User: The target is a DUF4315 family protein from Weissella. Its site mixes greasy helical side chains with polar amides, charges and a loop with exposed backbone. How can a binder cover the nonpolar parts while satisfying the polar ones?

Target: MVSKKLATRLAKKKTELANAEDRVKVLKEELATLNQQVQLELVKQLQANLKTDDLTEVSNFIAQVDPTQVPADDGGEQDGY

Starting 87-residue minibinder: SSRERRLRRFIRRARRNLRRNLRQLERRGGEFMLENLRILHEYAKNVAEGKLEEMGGFSEEDVQRVFDALEEVYEEAKRKAEEALRA

Backbone model:
Amino acid sequence: MVSKKLATRLAKKKTELANAEDRVKVLKEELATLNQQVQLELVKQLQANLKTDDLTEVSNFIAQVDPTQVPADDGGEQDGY
Amino acid sequence: SSRERRLRRFIRRARRNLRRNLRQLERRGGEFMLENLRILHEYAKNVAEGKLEEMGGFSEEDVQRVFDALEEVYEEAKRKAEEALRA
Repeated sequence: MVSKKLATRLAKKKTELANAEDRVKVLKEELATLNQQVQLELVKQLQANLKTDDLTEVSNFIAQVDPTQVPADDGGEQDGY
Repeated sequence: SSRERRLRRFIRRARRNLRRNLRQLERRGGEFMLENLRILHEYAKNVAEGKLEEMGGFSEEDVQRVFDALEEVYEEAKRKAEEALRA
């Protein structure tokens, strides 16, 4: 039989852990939003520096930076999953 | 491990893609390259960090390894652009 004092301490720590996990989730969502805003700001700076009306040109340039994208003309270096 | 293999592949792709983008800047001239090096470096770091978070299972140390690799590419390109402007 578990003592009342130990059972109370365990329940309290479980509650504290759940609250901390909720806060981490909220912070992760906020960071994702802020990162998207930073990326948008950098894209706008690049667009201004490129002095182009062609949004397709800007989009293609930015897409080449994405490390999860396989460049079309990469000399055949492909990763298998 | 599978995580380490995925991280090394991610780093290799990130490094290669940034180099290709920085070479496109270089073709537009050294002054343009210097002006935009920082923008592309920061963009690449933000994109890489976001993609690692989406994939999940990577530590802060893993993210820092990616940042270090991108920093190496950025410093190499910056040195080349500065040398080109002195010529």

Advisor: We can follow swaps in the binder, judging each step against the working design, the best so far. None of these binders has been made or assayed, so structures and binding effects alike are predictions.

User: What about histidine in place of Arg20, lysine in place of Ile39 and alanine in place of Glu49?

Advisor: Ile39, in helix 2, rests against target Leu42 and Gln45; the other two only graze the target. The predicted effect is negative, with no reliable pose. A charge beside leucine may be costly, but the swaps are not separated.

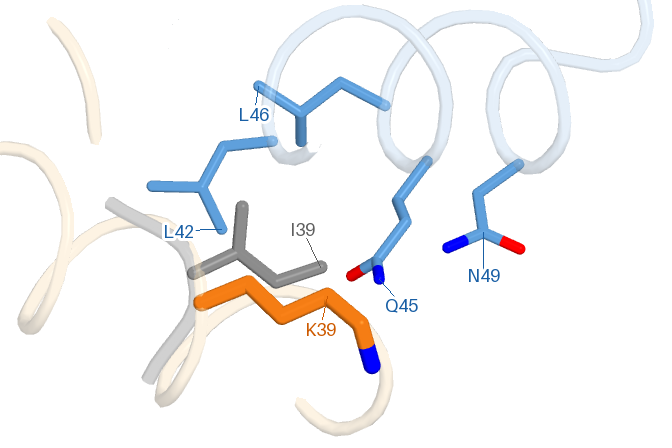
Lysine (orange) in place of Ile39 (gray), with target Leu42, Gln45, Leu46 and Asn49 in blue. In every panel, a dashed line is a polar contact in that particular model; the text counts only contacts that most of the models share.

User: And tyrosine in place of Gln24?

Advisor: This helix 1 glutamine lies against target Phe61 and hydrogen-bonds to target Gln64. The predicted effect is neutral, so glutamine stays. The variant's pose is too uncertain to explain why.

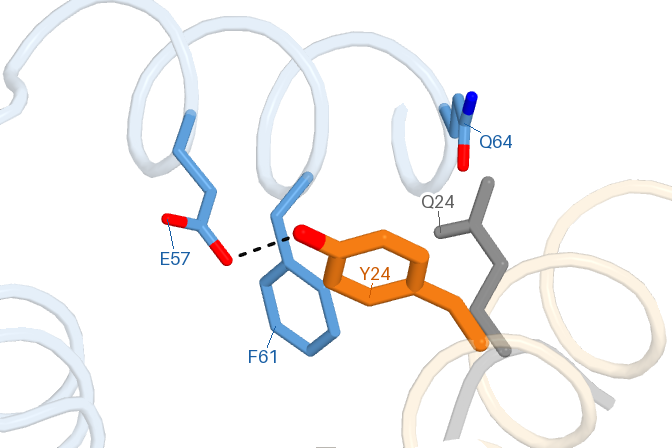
Tyrosine in place of Gln24, with target Glu57, Phe61 and Gln64.

User: What does lysine in place of Glu53 do?

Advisor: Glu53, in helix 2, brushes target Lys28. Predicted stability is essentially unchanged, and the starting design remains. Lysine only skims target Leu31, perhaps too lightly to matter.

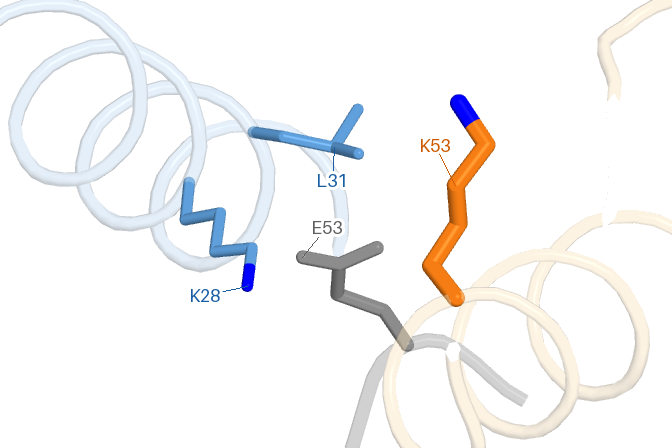
Lysine in place of Glu53, with target Lys28 and Leu31.

User: How about tyrosine in place of Asn46?

Advisor: Asn46, in helix 2, touches target Gln39 and makes a backbone hydrogen bond to it. The swap is predicted to stabilize the complex and enters the working design. The pose shifts, a backbone bond to target Asn35 is added, and tyrosine lies against target Asn35, Val38 and Leu42. Its ring probably covers nonpolar surface beyond asparagine's reach.

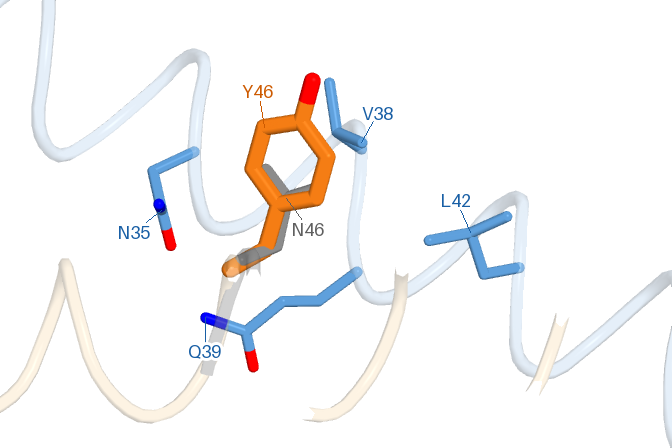
Tyrosine in place of Asn46, with target Asn35, Val38, Gln39 and Leu42.

User: Next, lysine in place of Asn17, aspartate in place of Asn21 and lysine in place of Glu49?

Advisor: Asn21, in helix 1, hydrogen-bonds to the backbone of target Gln64; the others make glancing contacts. The predicted effect is strongly negative, and no dependable pose emerges. One possible cause is that aspartate cannot donate a hydrogen bond as asparagine does.

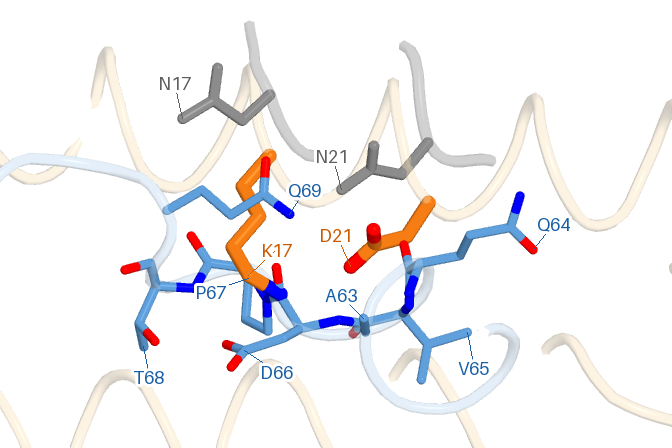
Lysine in place of Asn17 and aspartate in place of Asn21, overlaid on the earlier pose, with target Ala63 through Gln69.

User: What of aspartate in place of Asn21, histidine in place of Gln24 and aspartate in place of Tyr46?

Advisor: Asn21 bonds to target Gln64, which Gln24 now just grazes, and Tyr46 covers target Val38 and Leu42. This step is predicted to destabilize the complex greatly. The pose is unresolved, though losing both a donor and a ring could be responsible.

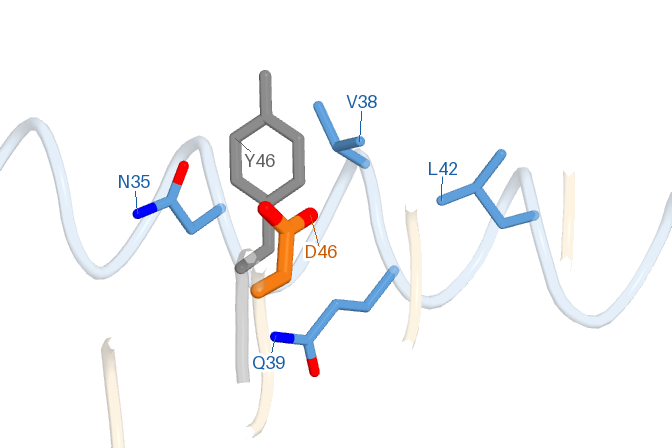
Aspartate in place of Tyr46, with target Asn35, Val38, Gln39 and Leu42.

User: And threonine in place of Arg9, tyrosine in place of Gly50 and glutamate in place of Lys51?

Advisor: The originals lightly touch the target around Asp74, Asn35 and Thr68, respectively. A large negative effect is predicted, without a trustworthy pose. Such faint contacts do not explain it.

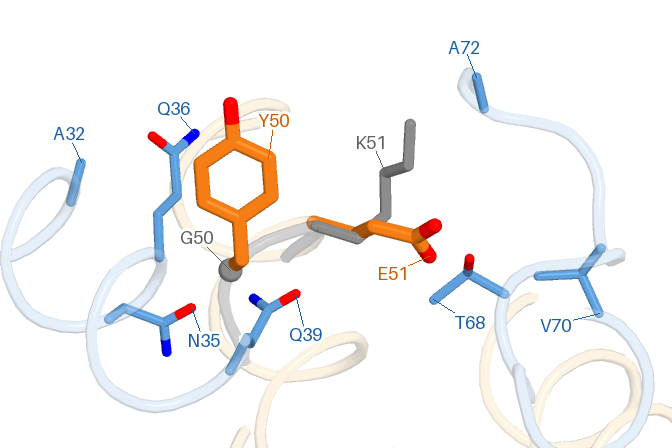
Glutamate in place of Lys51 and tyrosine in place of Gly50, overlaid on the earlier pose, with target Asn35, Gln39 and Thr68.

User: How do methionine in place of Leu25, tyrosine in place of Glu42 and leucine in place of Met55 fare?

Advisor: Leu25 meets target Phe61, Glu42 meets target Leu42, and Met55 has no lasting partner. Together the swaps are predicted to destabilize the complex severely. With no credible pose, the cause stays open.

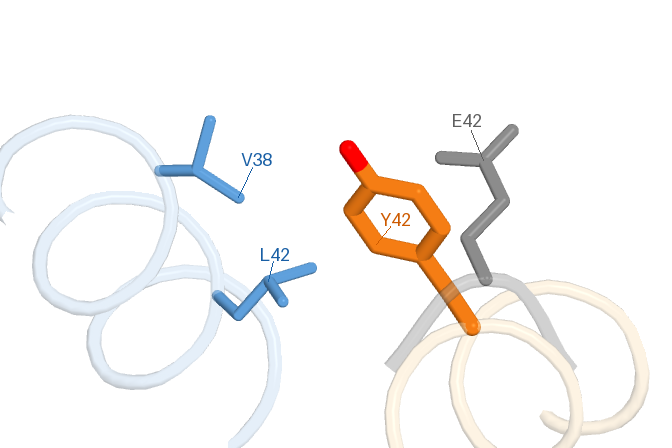
Tyrosine in place of Glu42, with target Val38 and Leu42.

User: What about tyrosine in place of Phe10?

Advisor: Phe10, in helix 1, has no steady contact since the pose shift took it off target Pro67. The predicted effect is positive, and the swap is kept. Tyrosine rests against target Val70; its hydroxyl may make the ring better suited to a partly exposed loop.

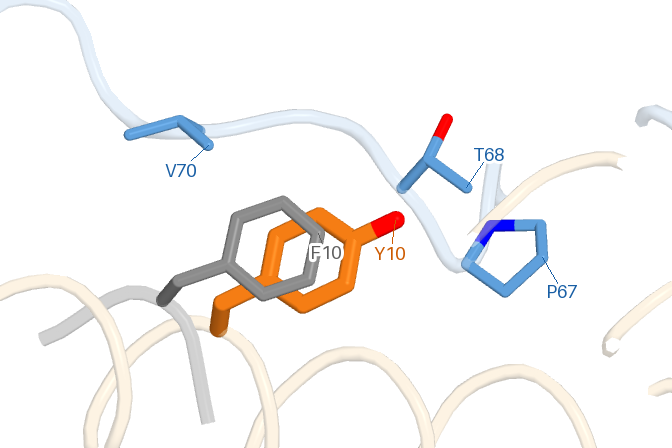
Tyrosine in place of Phe10, with target Pro67, Thr68 and Val70.

User: Then glutamate in place of Phe32, leucine in place of Glu53 and glutamine in place of Leu70?

Advisor: Phe32, in a loop, contacts target Asn49 and Leu50. Glu53 now forms a salt bridge with target Lys28, while Leu70, in helix 3, lacks steady target contact. The predicted effect is strongly positive, and all three join the working design.

The pose shifts again. Glu32 touches target Asn49 and forms a salt bridge with target Lys51, Leu53 lies against target Lys28 and Ala32, and Gln70 stays off the interface. Binder Tyr10 and Arg13 gain contact with target Pro67. The new charge pair and packing may both help, but no single swap can be credited.

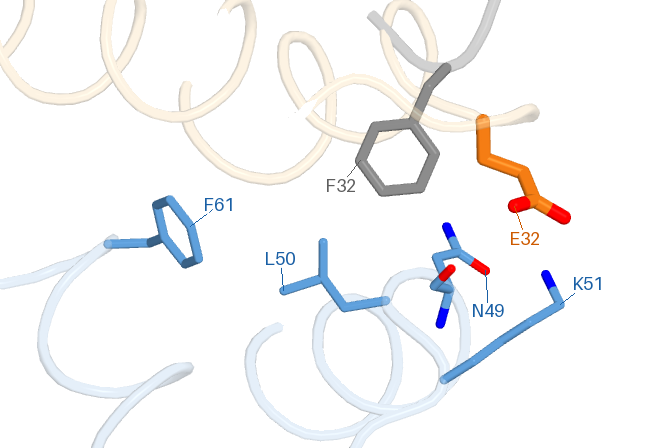
Glutamate in place of Phe32, with target Asn49, Leu50, Lys51 and Phe61.

User: What happens with histidine in place of Arg28?

Advisor: Arg28, in helix 1, lies across target Leu50 and Phe61, bonds to that leucine's backbone and pairs with target Glu57. The swap is predicted to destabilize the complex. Of those contacts, histidine keeps only the Leu50 packing, presumably because it is shorter and mostly uncharged.

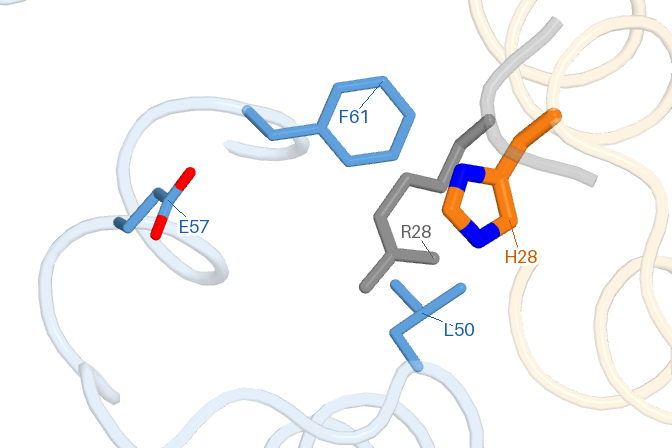
Histidine in place of Arg28, with target Leu50, Glu57 and Phe61.

User: And lysine in place of Tyr43?

Advisor: Tyr43, in helix 2, nestles among target Gln39, Leu42, Val43, Ile62 and Val65. Here the predicted effect is strongly negative. Lysine bonds to the backbone of target Ile62 but loses target Gln39 and Val65. This greasy pocket probably accommodates a charge poorly.

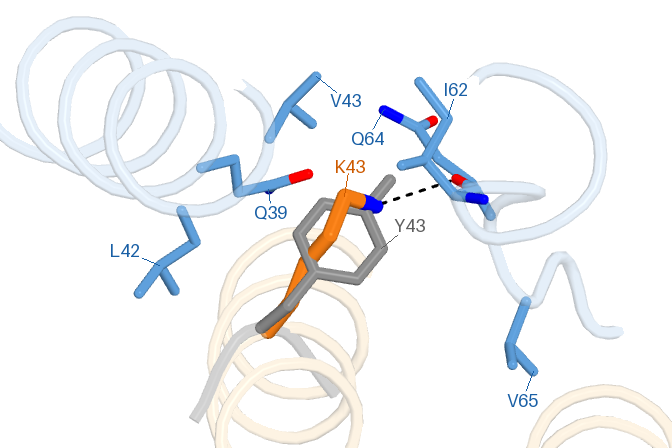
Lysine in place of Tyr43, with target Leu42, Val43, Ile62 and Val65.

User: How about aspartate in place of Glu32, asparagine in place of Tyr43 and asparagine in place of Lys51?

Advisor: Glu32 pairs with target Lys51, Tyr43 fills the pocket, and the binder's own Lys51 touches target Asp66 and Thr68. The predicted effect is negative. Both asparagines hydrogen-bond to target backbone, but Asp32 lacks the salt bridge and Asn43 packs against only target Leu42. Those losses may outweigh the new bonds.

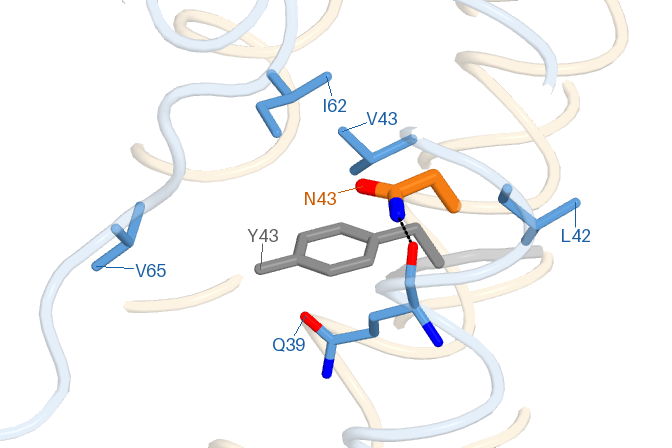
Asparagine in place of Tyr43, with target Gln39, Leu42, Val43, Ile62 and Val65.

User: What does tyrosine in place of Asn36 do?

Advisor: Asn36, in helix 2, touches target Leu46 and hydrogen-bonds to target Asn49. The swap is predicted to destabilize the complex greatly. Tyrosine contacts both, plus target Leu50, but the hydrogen bond disappears and binder Leu25 loses target Leu46. The ring may crowd a spot that suits a small amide.

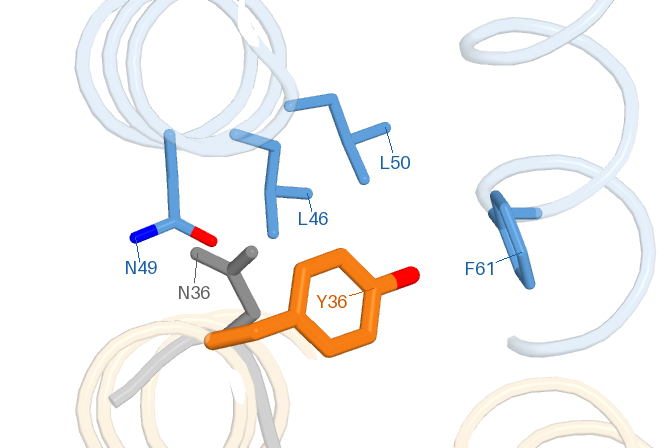
Tyrosine in place of Asn36, with target Leu46, Asn49 and Leu50.

User: Next, isoleucine in place of Arg13, lysine in place of Arg20 and valine in place of Ala44?

Advisor: Arg13 rests on target Pro67, Arg20 hydrogen-bonds to target Gln64, and Ala44 grazes target Val65. This step has a negative predicted effect. Ile13 and Val44 pack against the same partners, but Lys20 loses the bond and binder Val47 loses target Val65 and Asp66. Shorter reach or crowding could contribute.

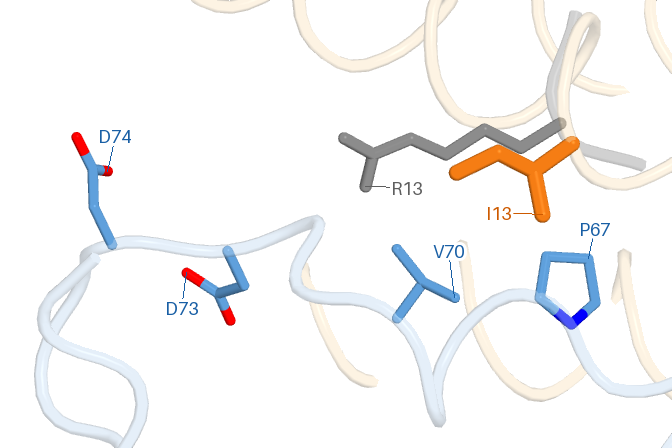
Isoleucine in place of Arg13, with target Pro67, Val70, Asp73 and Asp74.

User: And arginine in place of Glu42?

Advisor: Glu42, in helix 2, leans on target Leu42. Reversing its charge is predicted to destabilize the complex. Arginine keeps that contact, so local packing offers no explanation, though some contacts with the target's loop are lost elsewhere.

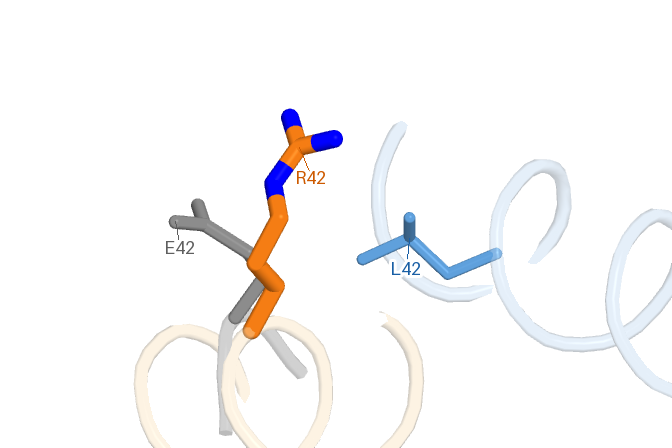
Arginine in place of Glu42, with target Leu42.

User: What of phenylalanine in place of Tyr10, valine in place of Ala14 and serine in place of Ala44?

Advisor: Tyr10 covers target Pro67 and Thr68, Ala14 meets the same proline, and Ala44 brushes target Val65. The predicted effect is negative. Val14 and Ser44 retain those contacts, while Phe10 loses target Thr68. That fits the earlier preference for tyrosine, although the other swaps may contribute.

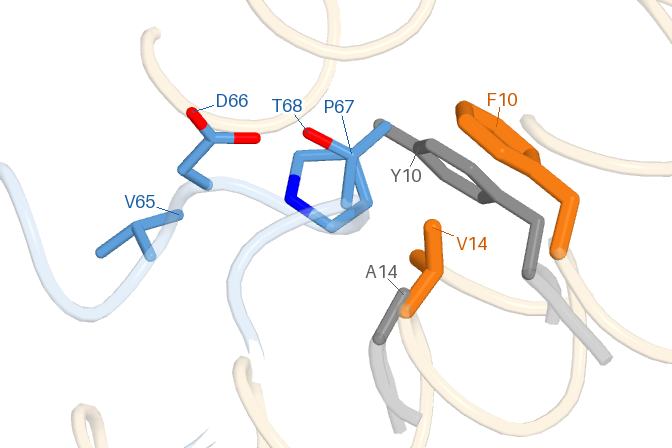
Phenylalanine in place of Tyr10 and valine in place of Ala14, with target Val65 through Thr68.

User: How does leucine in place of Tyr43 fare?

Advisor: Tyr43 spans the pocket from target Gln39 to Val65. Leucine is predicted to destabilize the complex. It keeps every pocket partner except target Val65, suggesting that reach matters as well as nonpolar character.

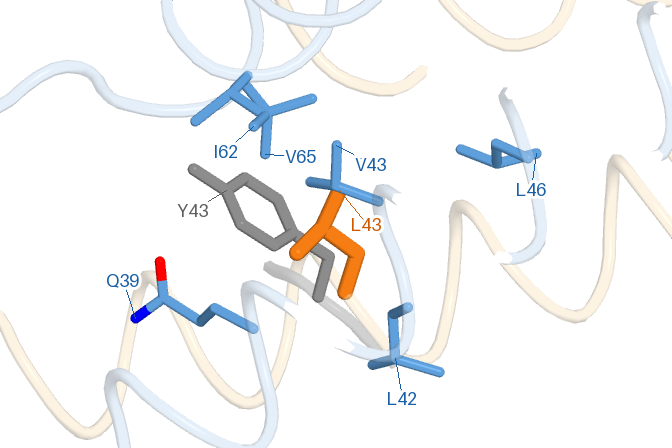
Leucine in place of Tyr43, with target Leu42, Val43, Ile62 and Val65.

User: Which design comes out best overall?

Advisor: It carries tyrosine in place of both Phe10 and Asn46, glutamate in place of Phe32, leucine in place of Glu53 and glutamine in place of Leu70. Relative to the start, the predicted effect is strongly positive, and the interface is modelled with confidence.

Final sequence: SSRERRLRRYIRRARRNLRRNLRQLERRGGEEMLENLRILHEYAKYVAEGKLLEMGGFSEEDVQRVFDAQEEVYEEAKRKAEEALRA

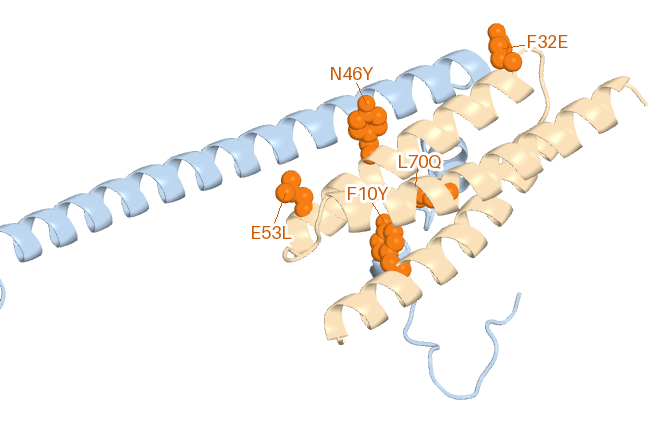
The final complex, with the target pale blue, the binder pale orange and side chains that differ from the start as orange spheres.

User: So what does this target want from a binder?

Advisor: The predictions favor tyrosine at three binder positions: 43 in the pocket around target Leu42, Val43, Ile62 and Val65; 46 over target Val38 and Leu42; and 10 against target Pro67 and Thr68.

Around these, they favor a long cation, Arg28, reaching target Glu57, a small amide, Asn36, bonding to target Asn49, and glutamate over arginine at binder position 42. With less certainty, since the evidence comes from combined swaps, they favor an acid at 32 facing target Lys51, nonpolar side chains at 39 and 53, and hydrogen-bond donors at 20 and 21 near target Phe61 to Gln64.

They disfavor shrinking or charging binder position 43, shortening 28 and putting a bulky ring at 36, even though that ring touches more of the target.